Engineer: The target is an ATP-binding cassette domain-containing protein from Xanthomonadales: MFDIDIDLRRGTFARRVRIDDEARVIALTGRSGAGKTSVLHAIAGLVEPRSGRIVIGERVLFDAVRRIDLPPHRRRVGYVFQDARLFPHLDVAGNLRYGRHPARERPRFGFDAVVELLGIASLLERRTANLSGGEAQRVAIGRALLSQPEILLLDEPLSMLDAERRDELLPWLRRVRDEVRLPMVYVSHQAEDARQLSASIHALD

The starting design is a 78-residue minibinder: MTKEEAEKIKKFIKSVLGEEFEKHEKEIDEILEELSEEEDGNIYELIERLDDFLDNIVDDKDGAKYYIAMFILEQSPQ

The predicted pose of the binder on its target:
């Protein structure tokens, strides 16, 4: 599912990243500053690799030799930030619908199905300030899914939660993994959290 | 928001909107300029302003405003 072989450079940071994995769901682990977020940004098209390729499934997102560099909006990436980053001018329903396309007559991820998947029906009219961190992350995942992505990227979704809230969110992350059936990259600095979601783990030192 | 960040955001909006960008470039420039004059510019205020603006001028069939908002969130420190 993943054929990634890129040279990433950012300031004094330089790293060759090679991921060749048939698994649909992979995890990236490593210490802070090892380049985990930079790999997600390269997949999303927010950082241009110096060289190499990014192929996920049958889609070539980046290939320096072939001069392919899809802009971010054509990569169809759903990105879940470490701190959720919900839009404070919108309620939960507004956040969920932010990326919804009227032109998609048969969306892969329907509104009601996503709301049920993430157990957020009771939250729809709430303001973002009134959500727990785990609730905010579930809404952020729903927002990402409703953009009809072909790839789901989760950037340390558990890291800002205490142990109790992590234990509450983890079953929902497993449910998303098992039911959504997208290529999925999960980033974590804690290898144990990565093992809870993926058998395919790539350490970035 | 720095002027360098505003230029990156403008370039990204242009890449997403294509020819529609040229029809609305002045308005986009005004929004970015107003918020770049604030050293601690609020990225959520920028997203809110662009959200209102884009809803009024484009049929968002490709989810353009979602990807613009995601790019803005990635450009700014927390």
């Amino acid at each position: 599912m993943f054929d990634i072989d890129i040279d990433l450079r950012r300031g004094t940071f330089a790293r060759r990243v090679r991921i060749d994995d048939e698994a649909r769901v992979i995890a990236l682990t490593g210490r802070s500053g090892a380049g985990k977020t930079s790999v997600l940004h390269a997949i999303a098209g927010l950082v241009e690799p110096r060289s190499g390729r990014i192929v996920i499934g049958e889609r070539v997102l980046f290939d320096a030799v072939r001069r392919i560099d899809l802009p971010p909006h054509r990569r169809r990436v759903g990105y879940v930030f470490q701190d959720a980053r919900l839009f404070p001018h919108l309620d939960v329903a507004g956040n969920l619908r932010y990326g919804r396309h009227p032109a998609r007559e048969r969306p892969r991820f329907g509104f009601d199905a996503v709301v049920e998947l993430l157990g957020i029906a009771s939250l729809l009219e709430r303001r973002t300030a009134n959500l727990s961190g785990g609730e905010a992350q579930r809404v952020a995942i729903g927002r990402a899914l409703l953009s009809q992505p072909e790839i789901l990227l989760l950037d340390e979704p558990l890291s800002m939660l205490d142990a109790e809230r992590r234990d509450e969110l983890l079953p929902w992350l497993r449910r998303v993994r098992d039911e959504v059936r997208l290529p999925m990259v999960y980033v974590s600095h804690q290898a144990e959290d990565a093992r809870q979601l993926s058998a395919s783990i790539h350490a970035l030192d | 928001m720095t002027k360098e960040e505003a230029e990156k955001i403008k370039k990204f909006i242009k890449s997403v909107l294509g020819e529609e960008f040229e029809k609305h470039e002045k308005e986009i420039d005004e929004i970015l300029e107003e918020l770049s004059e604030e050293e601690d510019g609020n990225i959520y205020e920028l997203i809110e302003r662009l959200d209102d603006f884009l809803d009024n001028i484009v049929d968002d069939k490709d989810g353009a405003k979602y990807y613009i908002a995601m790019f803005i969130l990635e450009q700014s420190p927390q």

Where do they meet?

Analyst: The binder's fourth helix lies across the target's Leu46, Phe81, Phe87 and Tyr98. Its third helix meets the target loop from Phe87 to His89, and its first helix touches target Pro72 and His73. All structures and outcomes here come from computational prediction, not measurement.

Engineer: Is the tyrosine 66 to glutamine mutant better, worse or the same for binding?

Analyst: Worse, by prediction. Binder Tyr66, in the fourth helix, rests against target Tyr98, Gly99 and Ser147. Glutamine cannot be placed reliably, so its contacts are unknown, but losing the broad aromatic ring is a plausible cause. The starting design stays as the parent sequence.

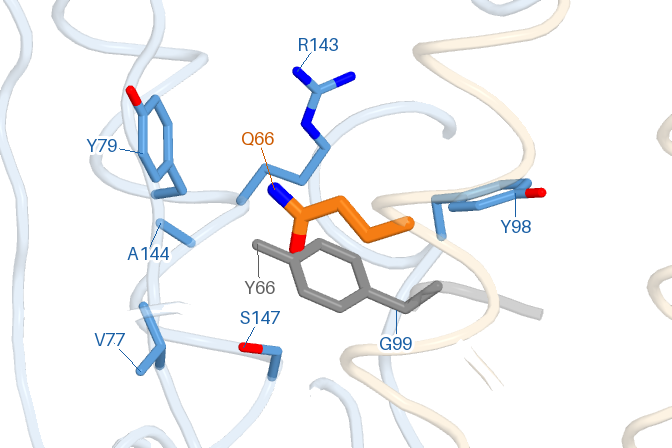
Tyrosine 66 to glutamine, with the old side chain gray, the new one orange, and target residues including Tyr98, Gly99 and Ser147 blue. Here and below, any dashes link polar atoms that lie close in one sampled model; only those that persist from model to model count as bonds in the text.

Engineer: Sort glutamate 74 to methionine: stronger binder, weaker binder or no change?

Analyst: A stronger binder, as modelled. Binder Glu74, late in the fourth helix, hydrogen-bonds to target His41 but also lies against Leu46 and Phe81. Methionine gives up that bond and nestles among target Ala44, Leu46, Tyr79 and Phe81, a largely nonpolar patch that probably suits it better than a charge. Binder Ser76 also gains a backbone hydrogen bond to target Arg85. Met74 enters the parent sequence.

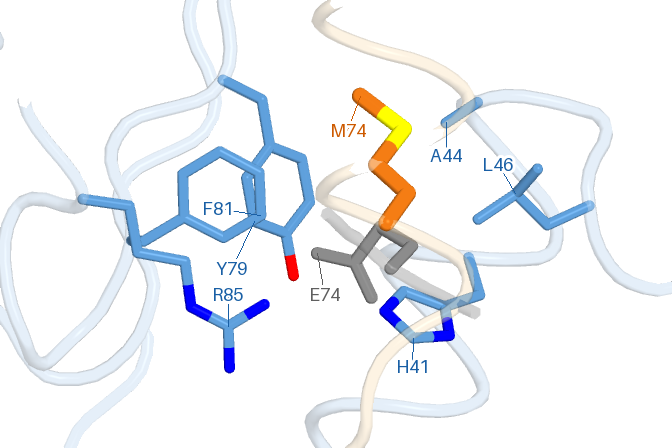
Glutamate 74 to methionine, with target His41, Ala44, Leu46, Tyr79 and Phe81.

Engineer: Does leucine 73 to glutamate make a weaker binder?

Analyst: Yes, it is predicted to be weaker. Both residues at this fourth-helix position touch target Phe81, Arg85 and Phe87, with a backbone hydrogen bond to Arg85. Placing a carboxylate between two phenyl rings likely costs more than the arginine repays. Binder Ser76 also loses its bond to target Arg85, although binder Tyr44 and Tyr66 gain contacts. Leucine stays.

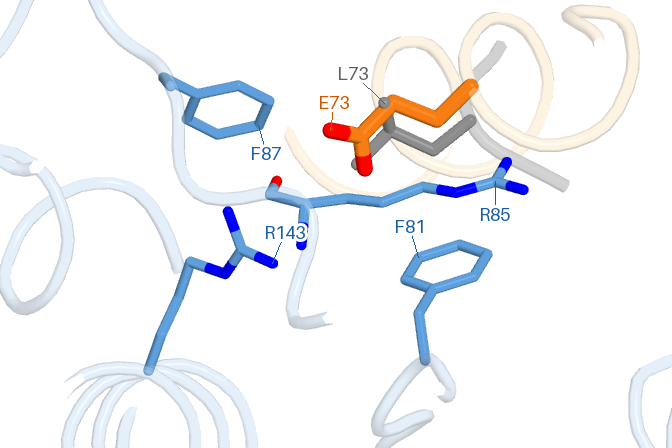
Leucine 73 to glutamate, with target Phe81, Arg85 and Phe87.

Engineer: Would aspartate 51 to glutamate leave binding unaffected?

Analyst: No, predicted binding rises. Binder Asp51, in the third helix, hydrogen-bonds to target His89 and leans on Tyr98. Glutamate hydrogen-bonds to both, presumably because its extra methylene gives the same charge more reach. Binder Tyr44 also picks up target Phe87. Glu51 joins the parent sequence.

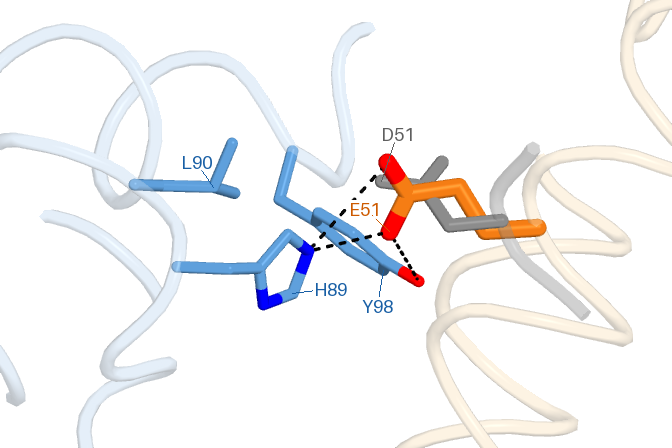
Aspartate 51 to glutamate, with target His89, Leu90 and Tyr98.

Engineer: Is binding preserved, improved or reduced after glutamate 48 to lysine?

Analyst: Preserved, in the prediction. Either side chain lies against target His89 from the third helix. Since reversing the charge matters so little, this contact probably does not depend on it. The parent sequence keeps Glu48.

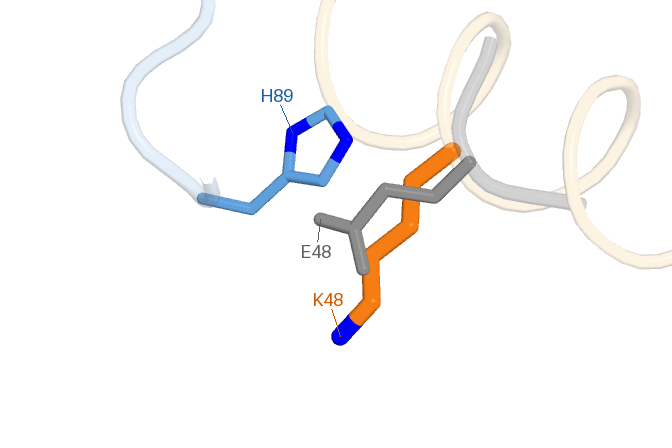
Glutamate 48 to lysine, with target His89.

Engineer: Is tyrosine 67 to arginine better, worse or the same as the parent sequence?

Analyst: About the same, as computed. Arginine takes over the tyrosine's contact with target His73, and neighbouring binder Tyr66 gains one with target Arg143. This fourth-helix position does not seem to need an aromatic ring. The edit is not carried forward.

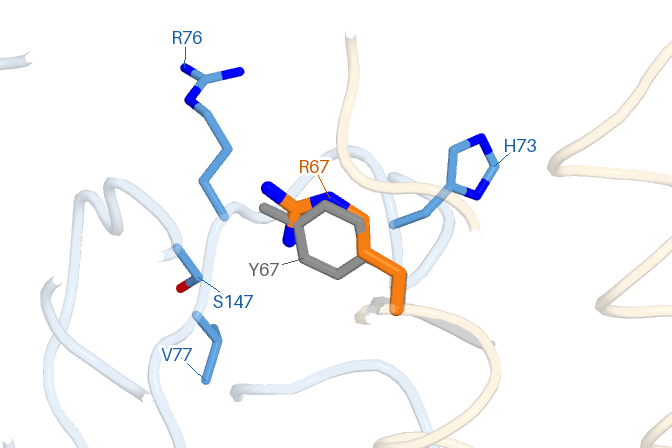
Tyrosine 67 to arginine, with target His73, Arg76, Val77 and Ser147.

Engineer: With Glu51 now present, how does leucine 73 to glutamate sort: stronger, weaker or no change?

Analyst: Weaker again, by prediction. The contacts with target Phe81, Arg85 and Phe87 persist, but this time binder Pro77 loses a backbone hydrogen bond to target Arg85. The same result in two backgrounds suggests that this spot prefers a nonpolar side chain, and leucine remains.

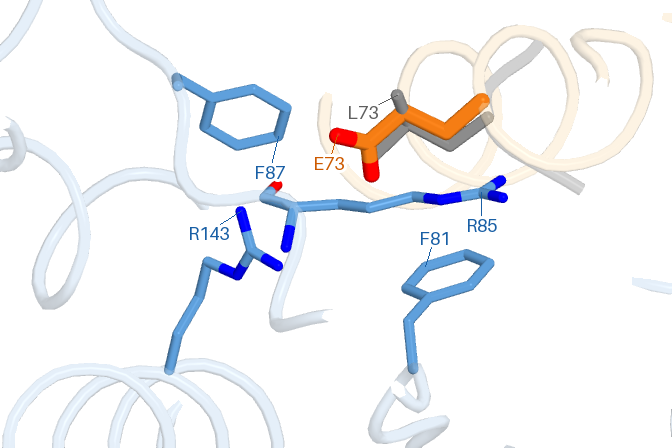
Leucine 73 to glutamate, with target Phe81, Arg85, Phe87 and Arg143.

Engineer: Might aspartate 62 to glutamine weaken binding?

Analyst: The mutant is modelled as roughly equivalent. Binder residue 62 sits in the loop before the fourth helix and only grazes target His101 in either form, so removing its charge probably has little to disturb. Asp62 stays.

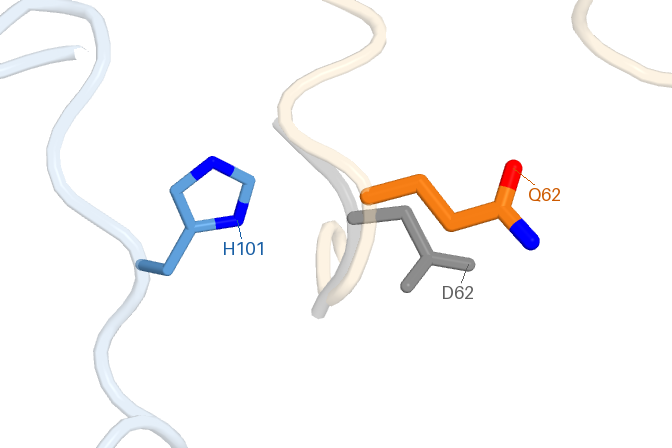
Aspartate 62 to glutamine, with target His101.

Engineer: Is it true that isoleucine 47 to leucine leaves binding unaffected?

Analyst: No, binding is expected to drop. Both isomers reach target Phe87 from the third helix, but with leucine, binder Glu51 loses its hydrogen bond to target Tyr98. Moving the side chain's branch point may shift how the helix sits, with consequences one turn away. Ile47 is retained.

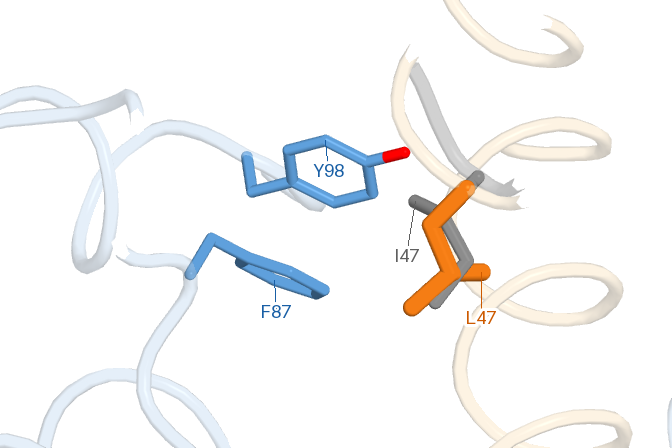
Isoleucine 47 to leucine, with target Phe87 and Tyr98.

Engineer: Take methionine 74 to glutamate together with proline 77 to leucine. Is binding preserved, improved or reduced?

Analyst: Greatly reduced, in the prediction. Binder Glu74 keeps methionine's contacts with target Leu46, Tyr79 and Phe81, returning a charge to that patch. In the binder's tail, Leu77 lies against target Phe81 and Arg85 but lacks proline's backbone hydrogen bond to Arg85. The earlier comparison at 74 suggests that glutamate contributes, though the two edits cannot be separated here. Neither is kept.

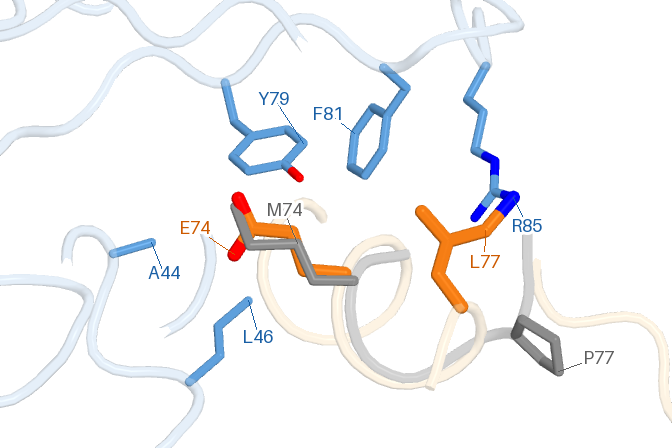
Methionine 74 to glutamate and proline 77 to leucine, with target Leu46, Tyr79, Phe81 and Arg85.

Engineer: Is a mutant with isoleucine 47 to phenylalanine and glutamine 78 to tyrosine better, worse or the same?

Analyst: Far worse, as computed. Binder Phe47 still meets target Phe87. The binder's terminal Gln78 rests on target Arg85 and hydrogen-bonds to Asp155, whereas tyrosine only brushes target Asp83 and Arg85. Binder Pro77 also loses its backbone bond to that arginine. Extra bulk at 47, a loosened tail or both could be responsible, and the parent sequence is unchanged.

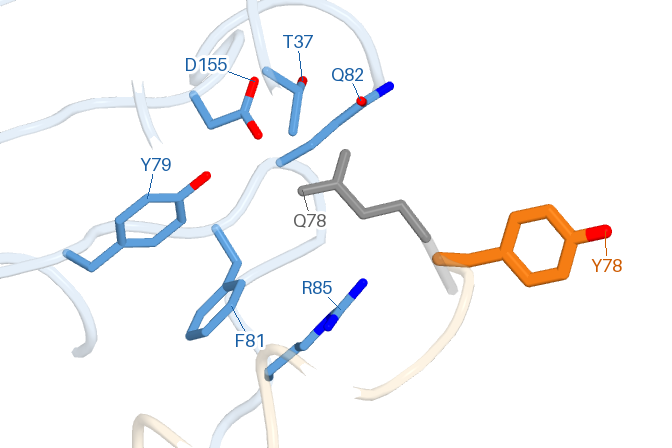
Glutamine 78 to tyrosine, with target Phe81, Arg85 and Asp155.

Engineer: Which bin does tyrosine 66 to phenylalanine fall in: stronger, weaker or no change?

Analyst: Essentially no predicted change. Phenylalanine keeps the contacts with target Tyr98, Gly99 and Ser147 and adds Arg143. Set beside the glutamine mutant, this suggests that the ring matters and the hydroxyl is dispensable. Tyr66 stays in the binder.

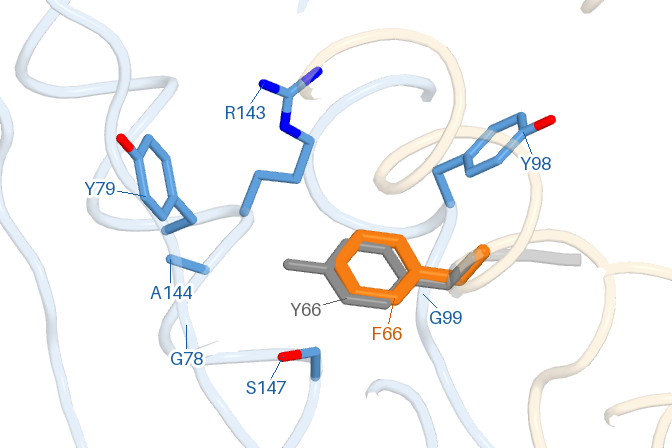
Tyrosine 66 to phenylalanine, with target Tyr98, Gly99, Arg143 and Ser147.

Engineer: Does aspartate 62 to alanine give a weaker binder?

Analyst: No, just an equivalent one by prediction. Alanine, like aspartate, makes only glancing contact with target His101. Charged, polar and small nonpolar residues all fare alike here, as fits a position at the edge of the interface. The edit is not adopted.

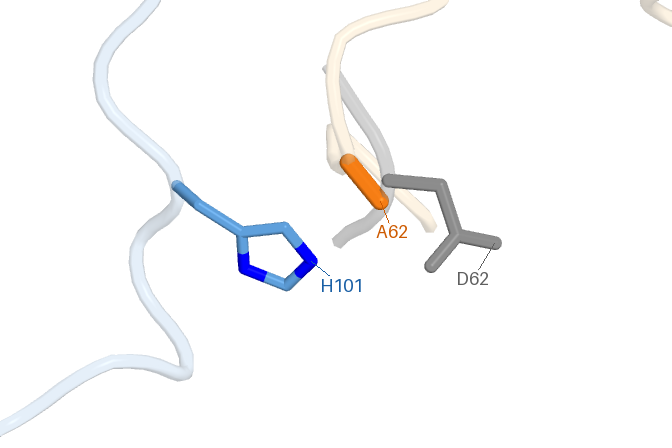
Aspartate 62 to alanine, with target His101.

Engineer: Would glutamate 51 to threonine leave binding as it is?

Analyst: No, modelled binding falls. Threonine hydrogen-bonds to target Tyr98 but no longer to His89. Binder Ala69 and Leu73 also lose touch with target Phe87, while binder Tyr67 and Met74 gain contacts elsewhere. Aspartate and threonine each bond to just one partner, so glutamate's advantage may lie in bridging both. Glu51 remains.

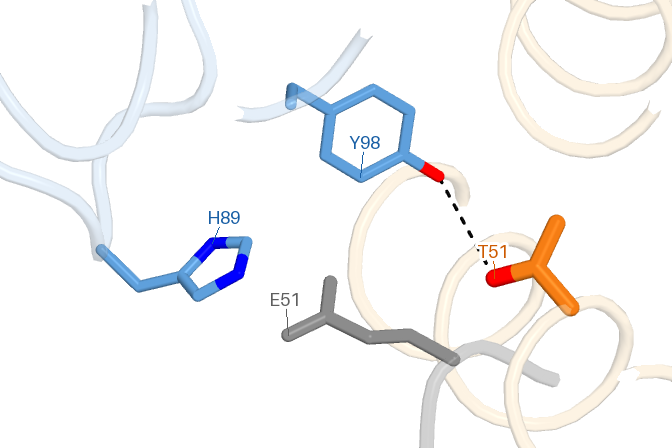
Glutamate 51 to threonine, with target His89 and Tyr98.

Engineer: After phenylalanine 12 to glutamate plus tyrosine 67 to glutamate, is binding preserved, improved or reduced?

Analyst: Improved, according to the prediction. In the first helix, binder Phe12 touches target Pro72. Glutamate keeps that contact, adds target His73 and hydrogen-bonds to its backbone, which a phenyl ring cannot do. Binder Ser15 gains hydrogen bonds to the same histidine, and binder Glu67 lies against it as tyrosine does. The new polar network may explain the gain, but neither edit is tested alone. Both enter the parent sequence.

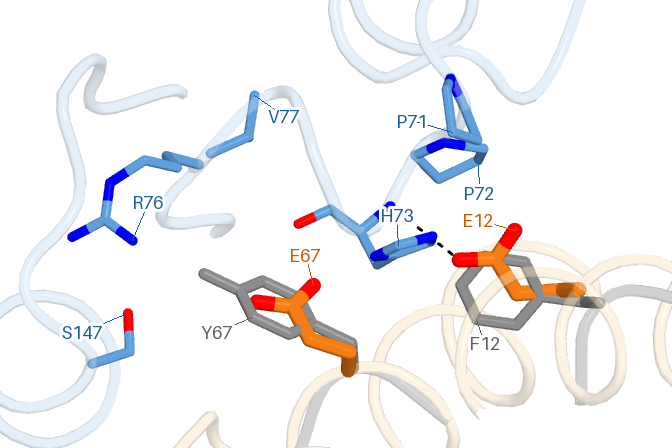
Phenylalanine 12 to glutamate and tyrosine 67 to glutamate, with target Pro72, His73 and Arg76.

Engineer: Is methionine 70 to isoleucine better, worse or the same?

Analyst: Much the same, as modelled. Either residue meets target Phe81 from the fourth helix, and binder Met74 gains a contact with target Ala44. Nonpolar character may matter more than exact shape here. The parent sequence keeps Met70.

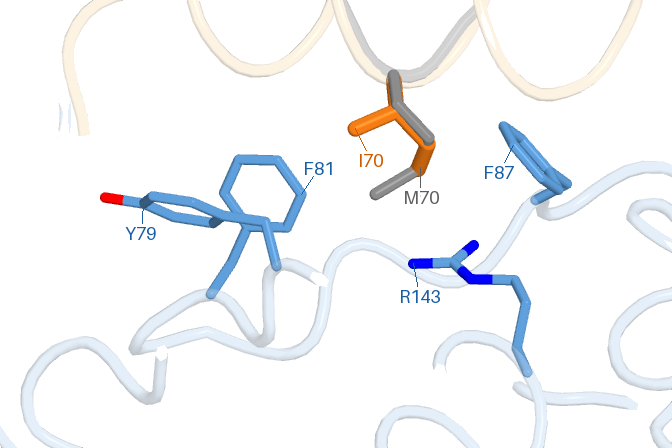
Methionine 70 to isoleucine, with target Tyr79, Phe81 and Phe87.

Engineer: Which design comes out best overall?

Analyst: The one combining glutamate 74 to methionine, aspartate 51 to glutamate, phenylalanine 12 to glutamate and tyrosine 67 to glutamate. It is predicted to bind far better than the starting design, with a confidently modelled interface.

Its sequence is: MTKEEAEKIKKEIKSVLGEEFEKHEKEIDEILEELSEEEDGNIYELIERLEDFLDNIVDDKDGAKYEIAMFILMQSPQ

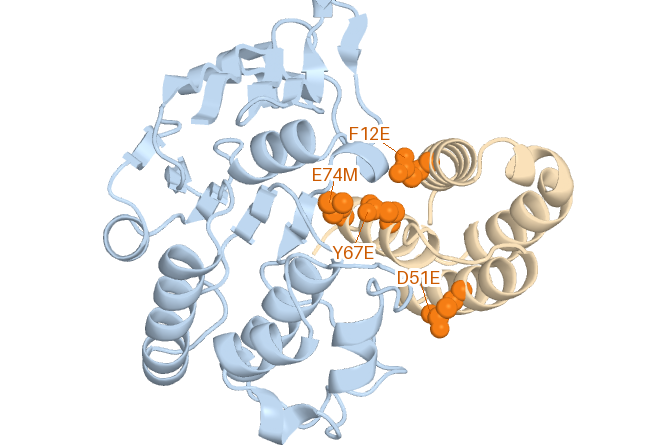
The whole final complex, with the target pale blue, the binder pale orange and the side chains that differ from the start as orange spheres.

Engineer: What does this target want from a binder?

Analyst: The predictions favor a nonpolar face on the fourth helix. That means methionine at 74 against target Leu46, Tyr79 and Phe81, leucine at 73 between target Phe81 and Phe87, methionine or isoleucine at 70, and an aromatic ring at 66 beside target Tyr98. On the third helix, they favor isoleucine at 47 against target Phe87, and glutamate at 51 to span target His89 and Tyr98.

Around that core, they favor the paired glutamates at 12 and 67 near target His73, and a tail that keeps its backbone hydrogen bonds to target Arg85. Binder positions 48 and 62 tolerate the substitutions tried. The predictions argue against glutamate at 73 or 74, glutamine at 66, shorter side chains at 51 and leucine at 47, and against both double edits that alter the tail.